# A minibinder against a FecR C-terminal domain

The surface covered by the binder ran from the target's strands and neighbouring loops to a helix and the loop after it. The target was a bacterial FecR C-terminal domain-containing protein, and the binder was a 94-residue miniprotein. All structures and outcomes described here came from a model's predictions rather than from experiments.

Target sequence: MEYISWKDGYMQLNKATLTDVLKKIGRYYNIEFNYDAALNLQDQTCSGKLFLSDNLNDVLESFSKMTFLEYITMNDGVIYIDRPGKL

Starting binder: SAEFLPSADIDKLEKVEEKLEEGIEAGKDKALEAIEEVLELLEELKEEAPEEGKDYLEDFYNNFKRTKEYIEESEEFSEKAKERLRFLIFQLIN

Structure prediction before any mutation:
Amino acid sequence: MEYISWKDGYMQLNKATLTDVLKKIGRYYNIEFNYDAALNLQDQTCSGKLFLSDNLNDVLESFSKMTFLEYITMNDGVIYIDRPGKL
Amino acid sequence: SAEFLPSADIDKLEKVEEKLEEGIEAGKDKALEAIEEVLELLEELKEEAPEEGKDYLEDFYNNFKRTKEYIEESEEFSEKAKERLRFLIFQLIN
Repeated sequence: MEYISWKDGYMQLNKATLTDVLKKIGRYYNIEFNYDAALNLQDQTCSGKLFLSDNLNDVLESFSKMTFLEYITMNDGVIYIDRPGKL
Repeated sequence: SAEFLPSADIDKLEKVEEKLEEGIEAGKDKALEAIEEVLELLEELKEEAPEEGKDYLEDFYNNFKRTKEYIEESEEFSEKAKERLRFLIFQLIN
């Protein structure tokens, strides 16, 4: 069963769609993501516990490890996401 | 850890975690052998799991498999690949 559930200090992810996870991270931390629609993130899923903290970099590193994606934070604060080796 | 896994299965994951760490320290070829053991255990656990657990374990299986392929295609056994492997097995166990 696909879902995202808030727990004490983390989001529980159960076959959660990557675009839904990114939307929740973005709203929680008030940040923007940029990625190519060709990645088809709406068709990909991840599972696990995404621990949340005051350190956004830790959250993004965990997301990266759960999803086989990489990220880079630009000077304007927008976070670019792509496949490994493409950034 | 996934709540649907009994403690005996967690014990099996801890054993393969030890093998994975040993493989990571020994180098690329040994790490790839250990990842294959992780994939085999995940197939067993997925077959035994309730339906909701099957989907959960499938995501981990796919991530380990894609990571294995990335390591195979790379000349260097990068620190990022090692960190991902350690993260994934830790997530399964804890």

The binder's helix 3 crossed target K15 and the stretch from T45 to G48, then reached target F68. Its helix 4 lay against target K49, S62, K65 and M66. Each candidate was built from, and compared with, the best design up to that point, called the parent sequence.

## The flanks of the interface

The first candidate combined D to N at position 55, E to D at position 83 and R to K at position 84, and was predicted to be beneficial. Binder N55 still touched target K15 but gave up the salt bridge, while D83 made no stable contact. Binder K84 stayed against target F68 and hydrogen-bonded to the backbone of T67, where arginine had reached S64. Elsewhere, binder K80 gained a salt bridge with target E70, and binder N63 picked up contact with target F68 as binder Y70 lost it. No single edit could be credited, and all three entered the parent sequence.

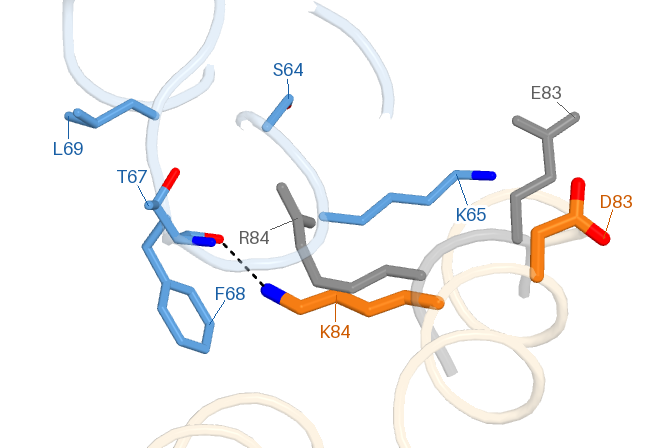
R to K at position 84 and E to D at position 83 near target S64, T67 and F68, with old side chains gray, new ones orange and target residues blue. The close-ups each come from a single predicted structure, whose polar contacts are dashed; the description keeps to bonds found in a majority of the models.

## Helix 3 and the target's strands

E to L at position 52 was predicted to be neutral and was not kept. The leucine rested on target M1 instead of Y3. Binder F4 gained contacts along the target's strands while binder Y56 lost its own, changes that may have offset each other.

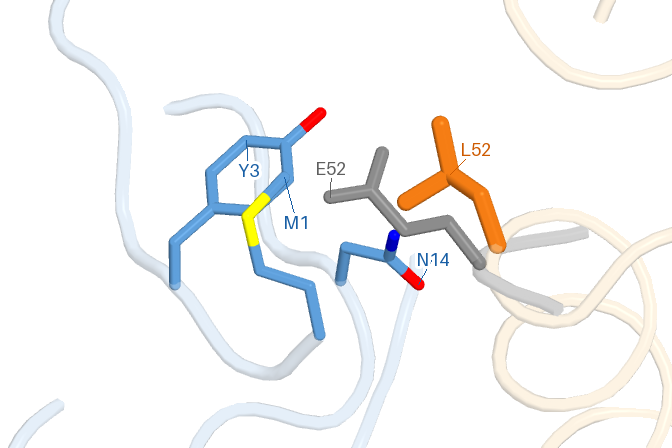
E to L at position 52, with target M1, Y3 and N14.

The prediction for Y to F at position 56 was deleterious. Tyrosine had lain against target N14, S47 and G48, whereas phenylalanine reached only S47. The two differ by just a hydroxyl, suggesting that a polar tip suited this largely polar patch.

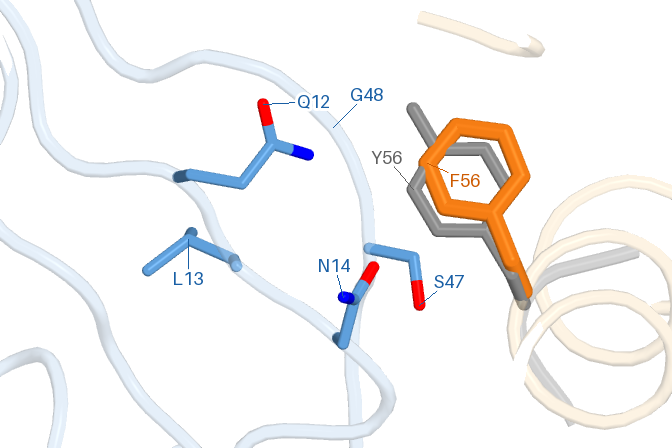
Y to F at position 56, with target N14, S47 and G48.

Y to Q at position 56 came out neutral in the prediction. Glutamine hydrogen-bonded to target N14 and touched S47, although both it and binder F60 lost contact with target G48. Binder E58 also gained a salt bridge with target K15. A polar group apparently could make up for the missing ring, but the parent sequence kept its tyrosine.

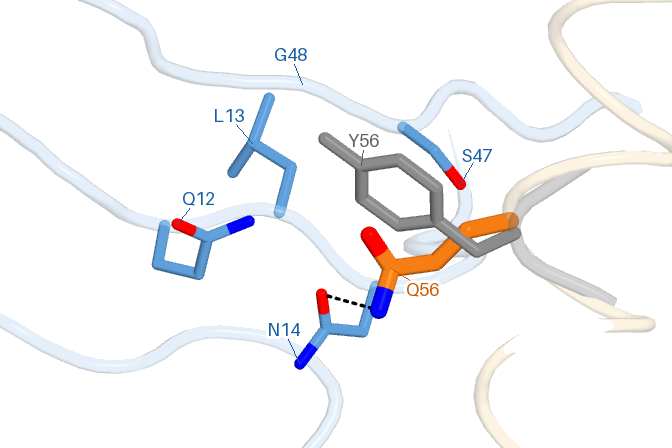
Y to Q at position 56, with target Q12, N14 and S47.

## Around the target's helix

Together, R to L at position 66, K to H at position 80 and F to T at position 87 were predicted to be strongly deleterious. Binder L66 only grazed target F68, and H80 touched target E70 without the salt bridge. The small T87 stayed against target K65 and M66 but no longer reached S62. Any of these losses could have contributed.

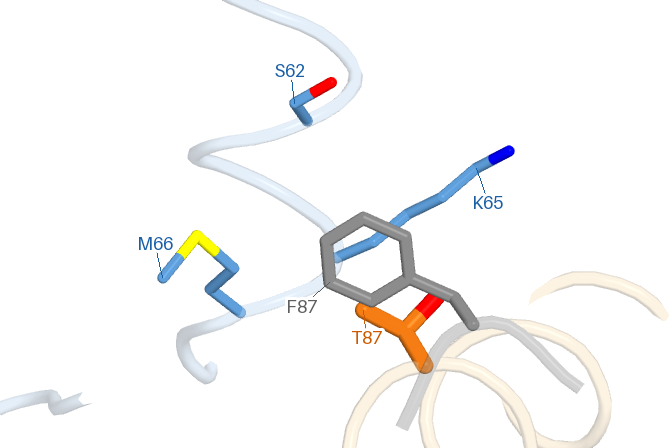
F to T at position 87, with target S62, K65 and M66.

N to V at position 63 was predicted to be deleterious. The asparagine had hydrogen-bonded to the backbone of target K65 and M66 and touched F68, while valine merely rested against T67. Valine has no side-chain group to offer exposed backbone a hydrogen bond, which probably explained the cost.

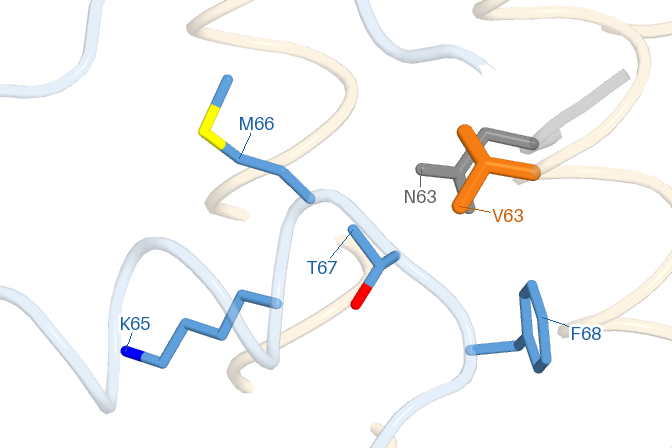
N to V at position 63, with target K65, M66, T67 and F68.

R to Y at position 66, K to M at position 80 and Q to S at position 91 formed a candidate predicted to be strongly deleterious. The model could not place it reliably, so its new contacts were unknown. The replaced side chains had touched target F68, paired with E70 and bonded to the K49 backbone, respectively.

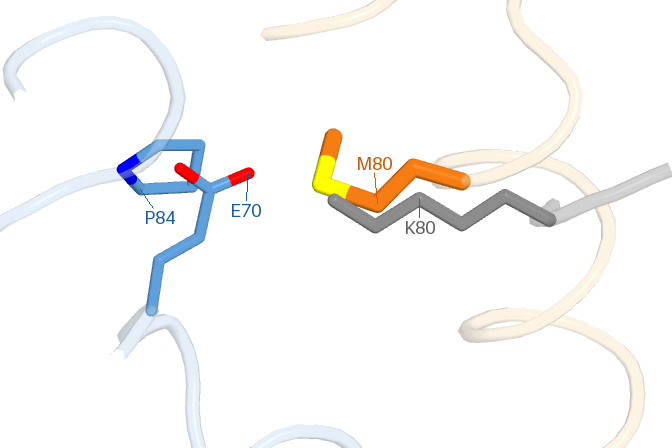
K to M at position 80, with target E70 and P84.

Q to N at position 91 was predicted to be beneficial. The amide, one carbon shorter, kept the hydrogen bond to the backbone of target K49 but shed the other contact with that residue. Binder N63 also lost its bond to the target K65 backbone. The shorter amide may have fitted more comfortably, though the contacts did not explain the gain. This candidate became the parent sequence.

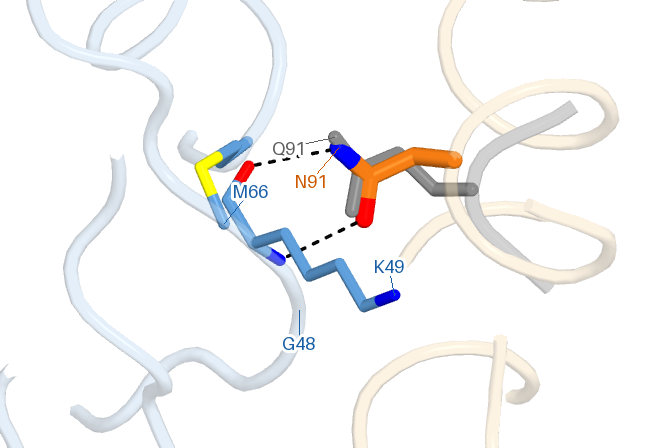
Q to N at position 91, with target G48, K49 and M66.

## The target's N-terminus and the far end of the site

For E to D at position 52, the predicted effect was neutral, and the edit was dropped. Aspartate left target Y3 to lie against M1 and bond to its backbone. As with leucine, changing partners at this edge seemed to matter little.

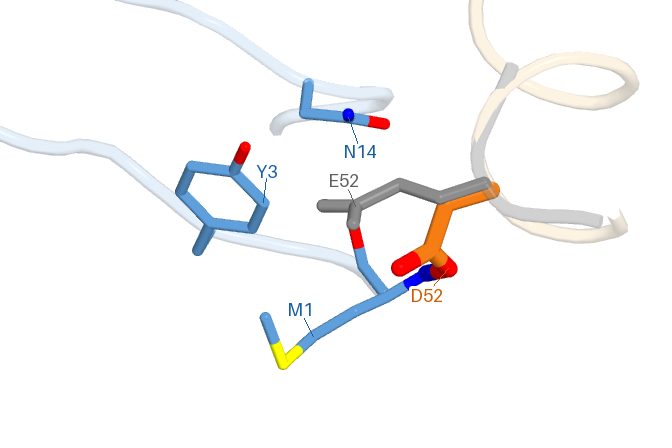
E to D at position 52, with target M1, Y3 and N14.

K to P at position 80, D to E at position 83 and K to F at position 84 were jointly predicted to be strongly deleterious. The binder shifted on the target. Its F84 lay against target M66, T67 and F68 without the lysine's backbone bond, and its E83 made no lasting contact. Binder P80 touched target P84 instead of pairing with E70, and proline may also have disturbed helix 4. Farther away, binder D59 lost a salt bridge with target K15.

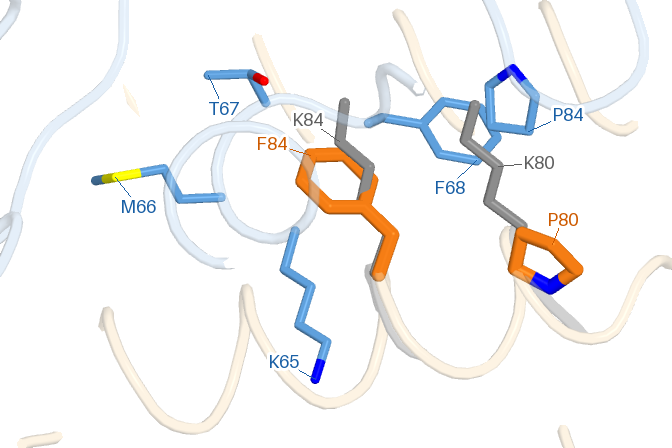
K to F at position 84 and K to P at position 80 near target M66, T67, F68 and P84, with the old binder laid onto the new pose.

## The middle of the interface

Combining S to W at position 1, D to Y at position 59 and F to V at position 87 gave a strongly deleterious prediction, with no dependable binding position. Binder S1 had only brushed target K49. Binder D59, however, had paired with target K15 and hydrogen-bonded to T45 and S47, a network tyrosine was unlikely to reproduce. Valine also offered far less surface than F87 to target S62, K65 and M66.

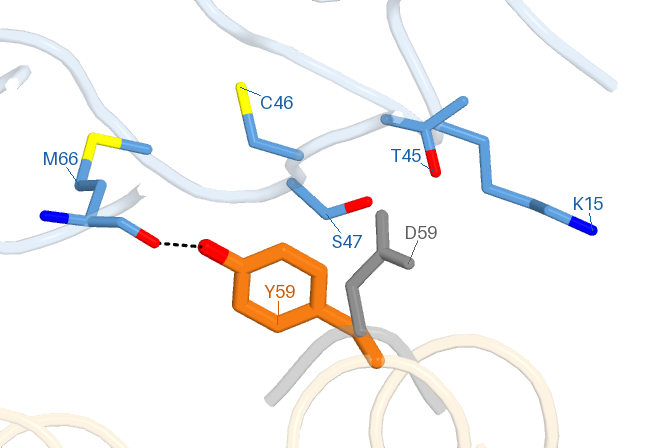
D to Y at position 59, with target K15, T45, C46 and S47.

The candidate with F to W at position 60, F to L at position 87 and N to L at position 91 was predicted to be strongly deleterious. Its placement on the target was uncertain. Tryptophan may have crowded target S47 and G48, where binder F60 had sat. The leucines removed the ring beside target M66 and the amide bonded to target K49.

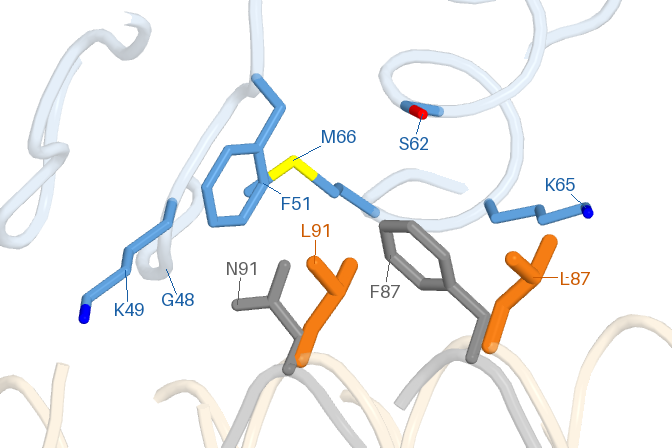
F to L at position 87 and N to L at position 91 near target K49, S62, K65 and M66, with the variant laid onto the earlier pose.

Y to K at position 56, R to Y at position 66 and D to N at position 83 were also predicted to be strongly deleterious as a set. No reliable complex emerged. In the parent sequence, Y56 had by now added a hydrogen bond to target Q12, R66 lay on target F68, and D83 hardly reached target K65. The first two edits thus disturbed more, but their effects could not be separated.

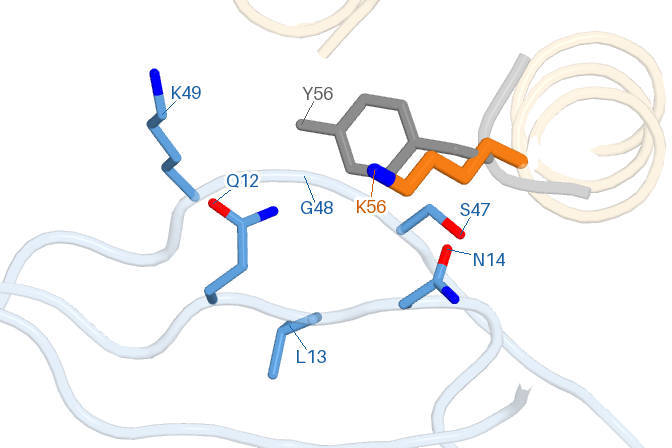
Y to K at position 56, with target Q12, N14, S47 and G48.

## The loops holding target K15 and T45

N to D at position 55, N to H at position 63 and T to K at position 67 were predicted to be deleterious together. Binder D55 regained its salt bridge with target K15, but binder D59 lost its own. Binder H63 left target M66 and F68 to bond with the T45 backbone, and binder K67, replacing a marginal contact, bonded to the target T67 backbone. Binder Y56 and F60 both slipped off target G48. The new polar contacts apparently did not repay those they displaced.

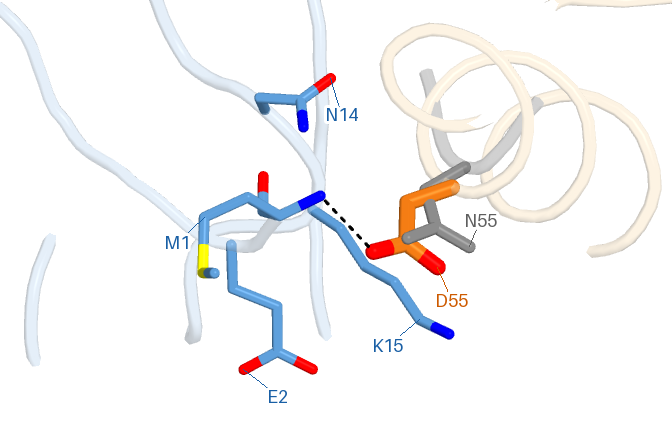
N to D at position 55, with target M1, N14 and K15.

A strongly deleterious prediction followed Y to E at position 56, D to S at position 59 and K to A at position 80. Binder E56 only skimmed target Q12, N14 and S47. Binder S59 held on to target S47 but lost K15, T45 and C46, and alanine could not pair with target E70. Contacts thinned at all three sites, and new ones between the binder's N-terminus and target K49 did not compensate.

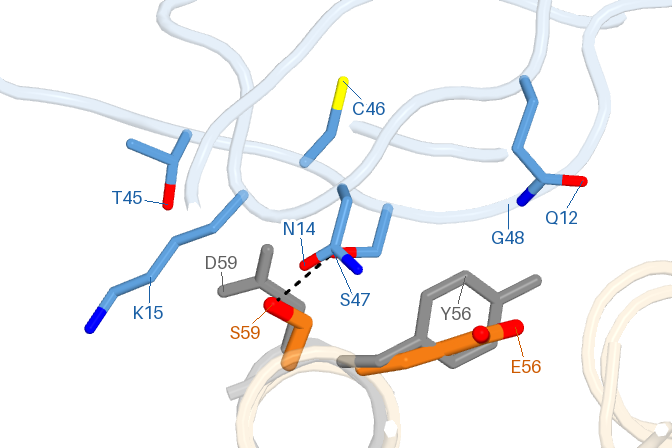
D to S at position 59 and Y to E at position 56, with target N14, K15, T45 and S47.

## Across helices 3 and 4

F to L at position 60, K to N at position 80 and F to L at position 87 were predicted to be strongly deleterious in combination. The model found no convincing arrangement. Two aromatic rings and the charge facing target E70 had gone at once, leaving their separate costs unclear.

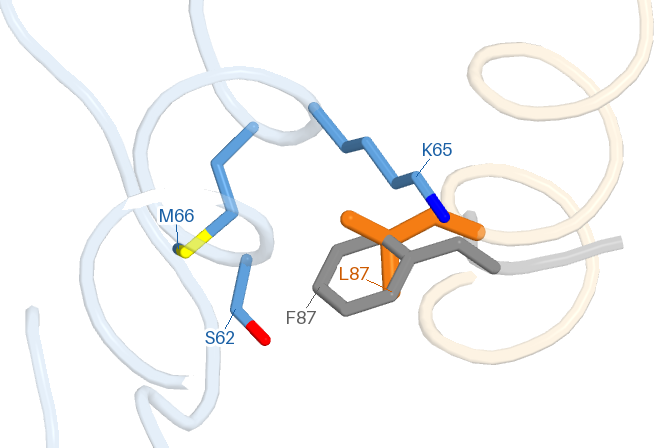
F to L at position 87, with target S62, K65 and M66.

E to K at position 73 was neutral by prediction and was not adopted. Neither side chain made steady contact with the target, which likely explained why reversing the charge changed so little.

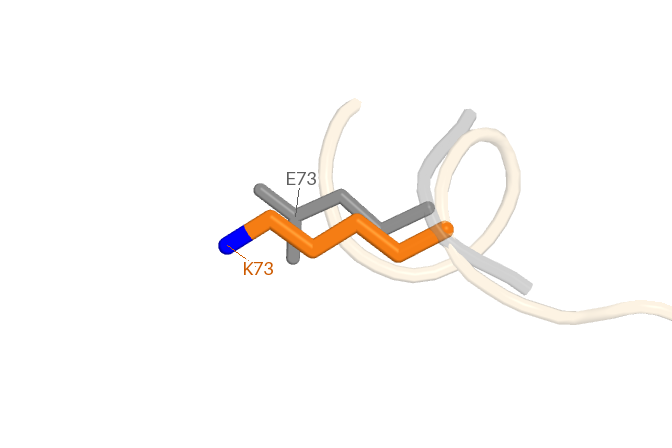
E to K at position 73, with no target residue near enough to draw.

With E to Y at position 52, N to V at position 55 and D to K at position 59, the predicted effect was strongly deleterious. The binder could not be placed with confidence. The first two positions had touched target Y3 and K15. At position 59, lysine would have put a positive charge beside target K15 and removed the hydrogen-bonding carboxylate, a plausible but unisolated cause.

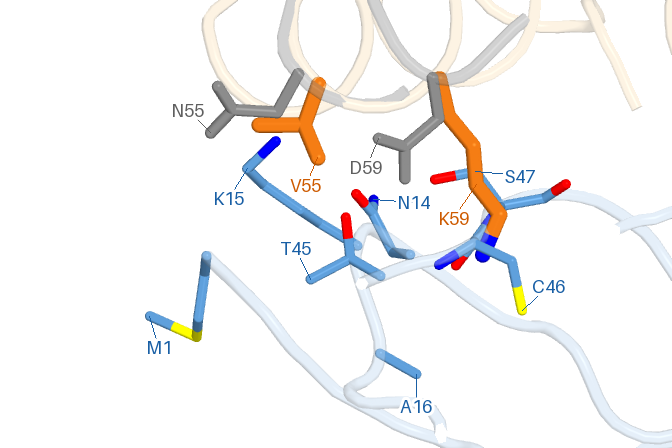
D to K at position 59 and N to V at position 55 near target K15, T45 and S47, with the variant laid onto the earlier pose.

On its own, F to L at position 87 was predicted to be strongly deleterious, leaving no trustworthy pose. Leucine is hydrophobic too, so the phenylalanine's size and flat shape probably mattered against target S62, K65 and M66. This edit alone could have accounted for the outcomes of both earlier candidates that contained it.

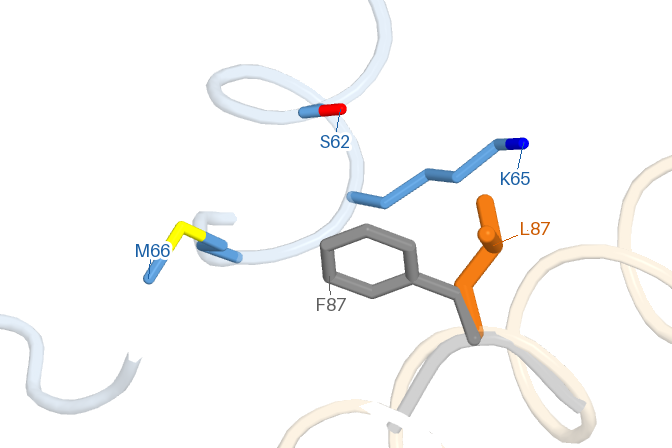
F to L at position 87 near target S62, K65 and M66, with the variant laid onto the earlier pose.

## What the predictions favored

The best design carried D to N at position 55, E to D at position 83, R to K at position 84 and Q to N at position 91. It was predicted to be far better than the starting binder, with a confidently modelled interface.

Final binder: SAEFLPSADIDKLEKVEEKLEEGIEAGKDKALEAIEEVLELLEELKEEAPEEGKNYLEDFYNNFKRTKEYIEESEEFSEKAKDKLRFLIFNLIN

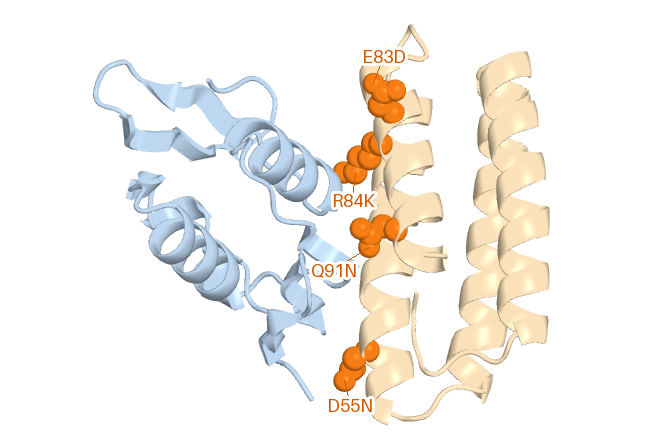
The final complex, with the target pale blue, the binder pale orange and side chains that differ from the start as orange spheres.

Single edits gave the clearest guidance. The predictions favored phenylalanine at binder position 87 against the target's helix, and asparagine at positions 63 and 91 to bond with the backbone of target M66 and K49. Binder position 56 suited tyrosine or glutamine, each bringing a polar tip to the target's strands. Binder positions 52 and 73 tolerated the single edits tried.

Grouped edits gave less certain support for the binder's D59 among target K15, T45 and S47, its F60 over target G48, its R66 and K84 against target F68, and its K80 opposite target E70. The predictions argued against shrinking the binder's F87, stripping the polar groups from its positions 56 and 63, or trading the D59 network for scattered new contacts.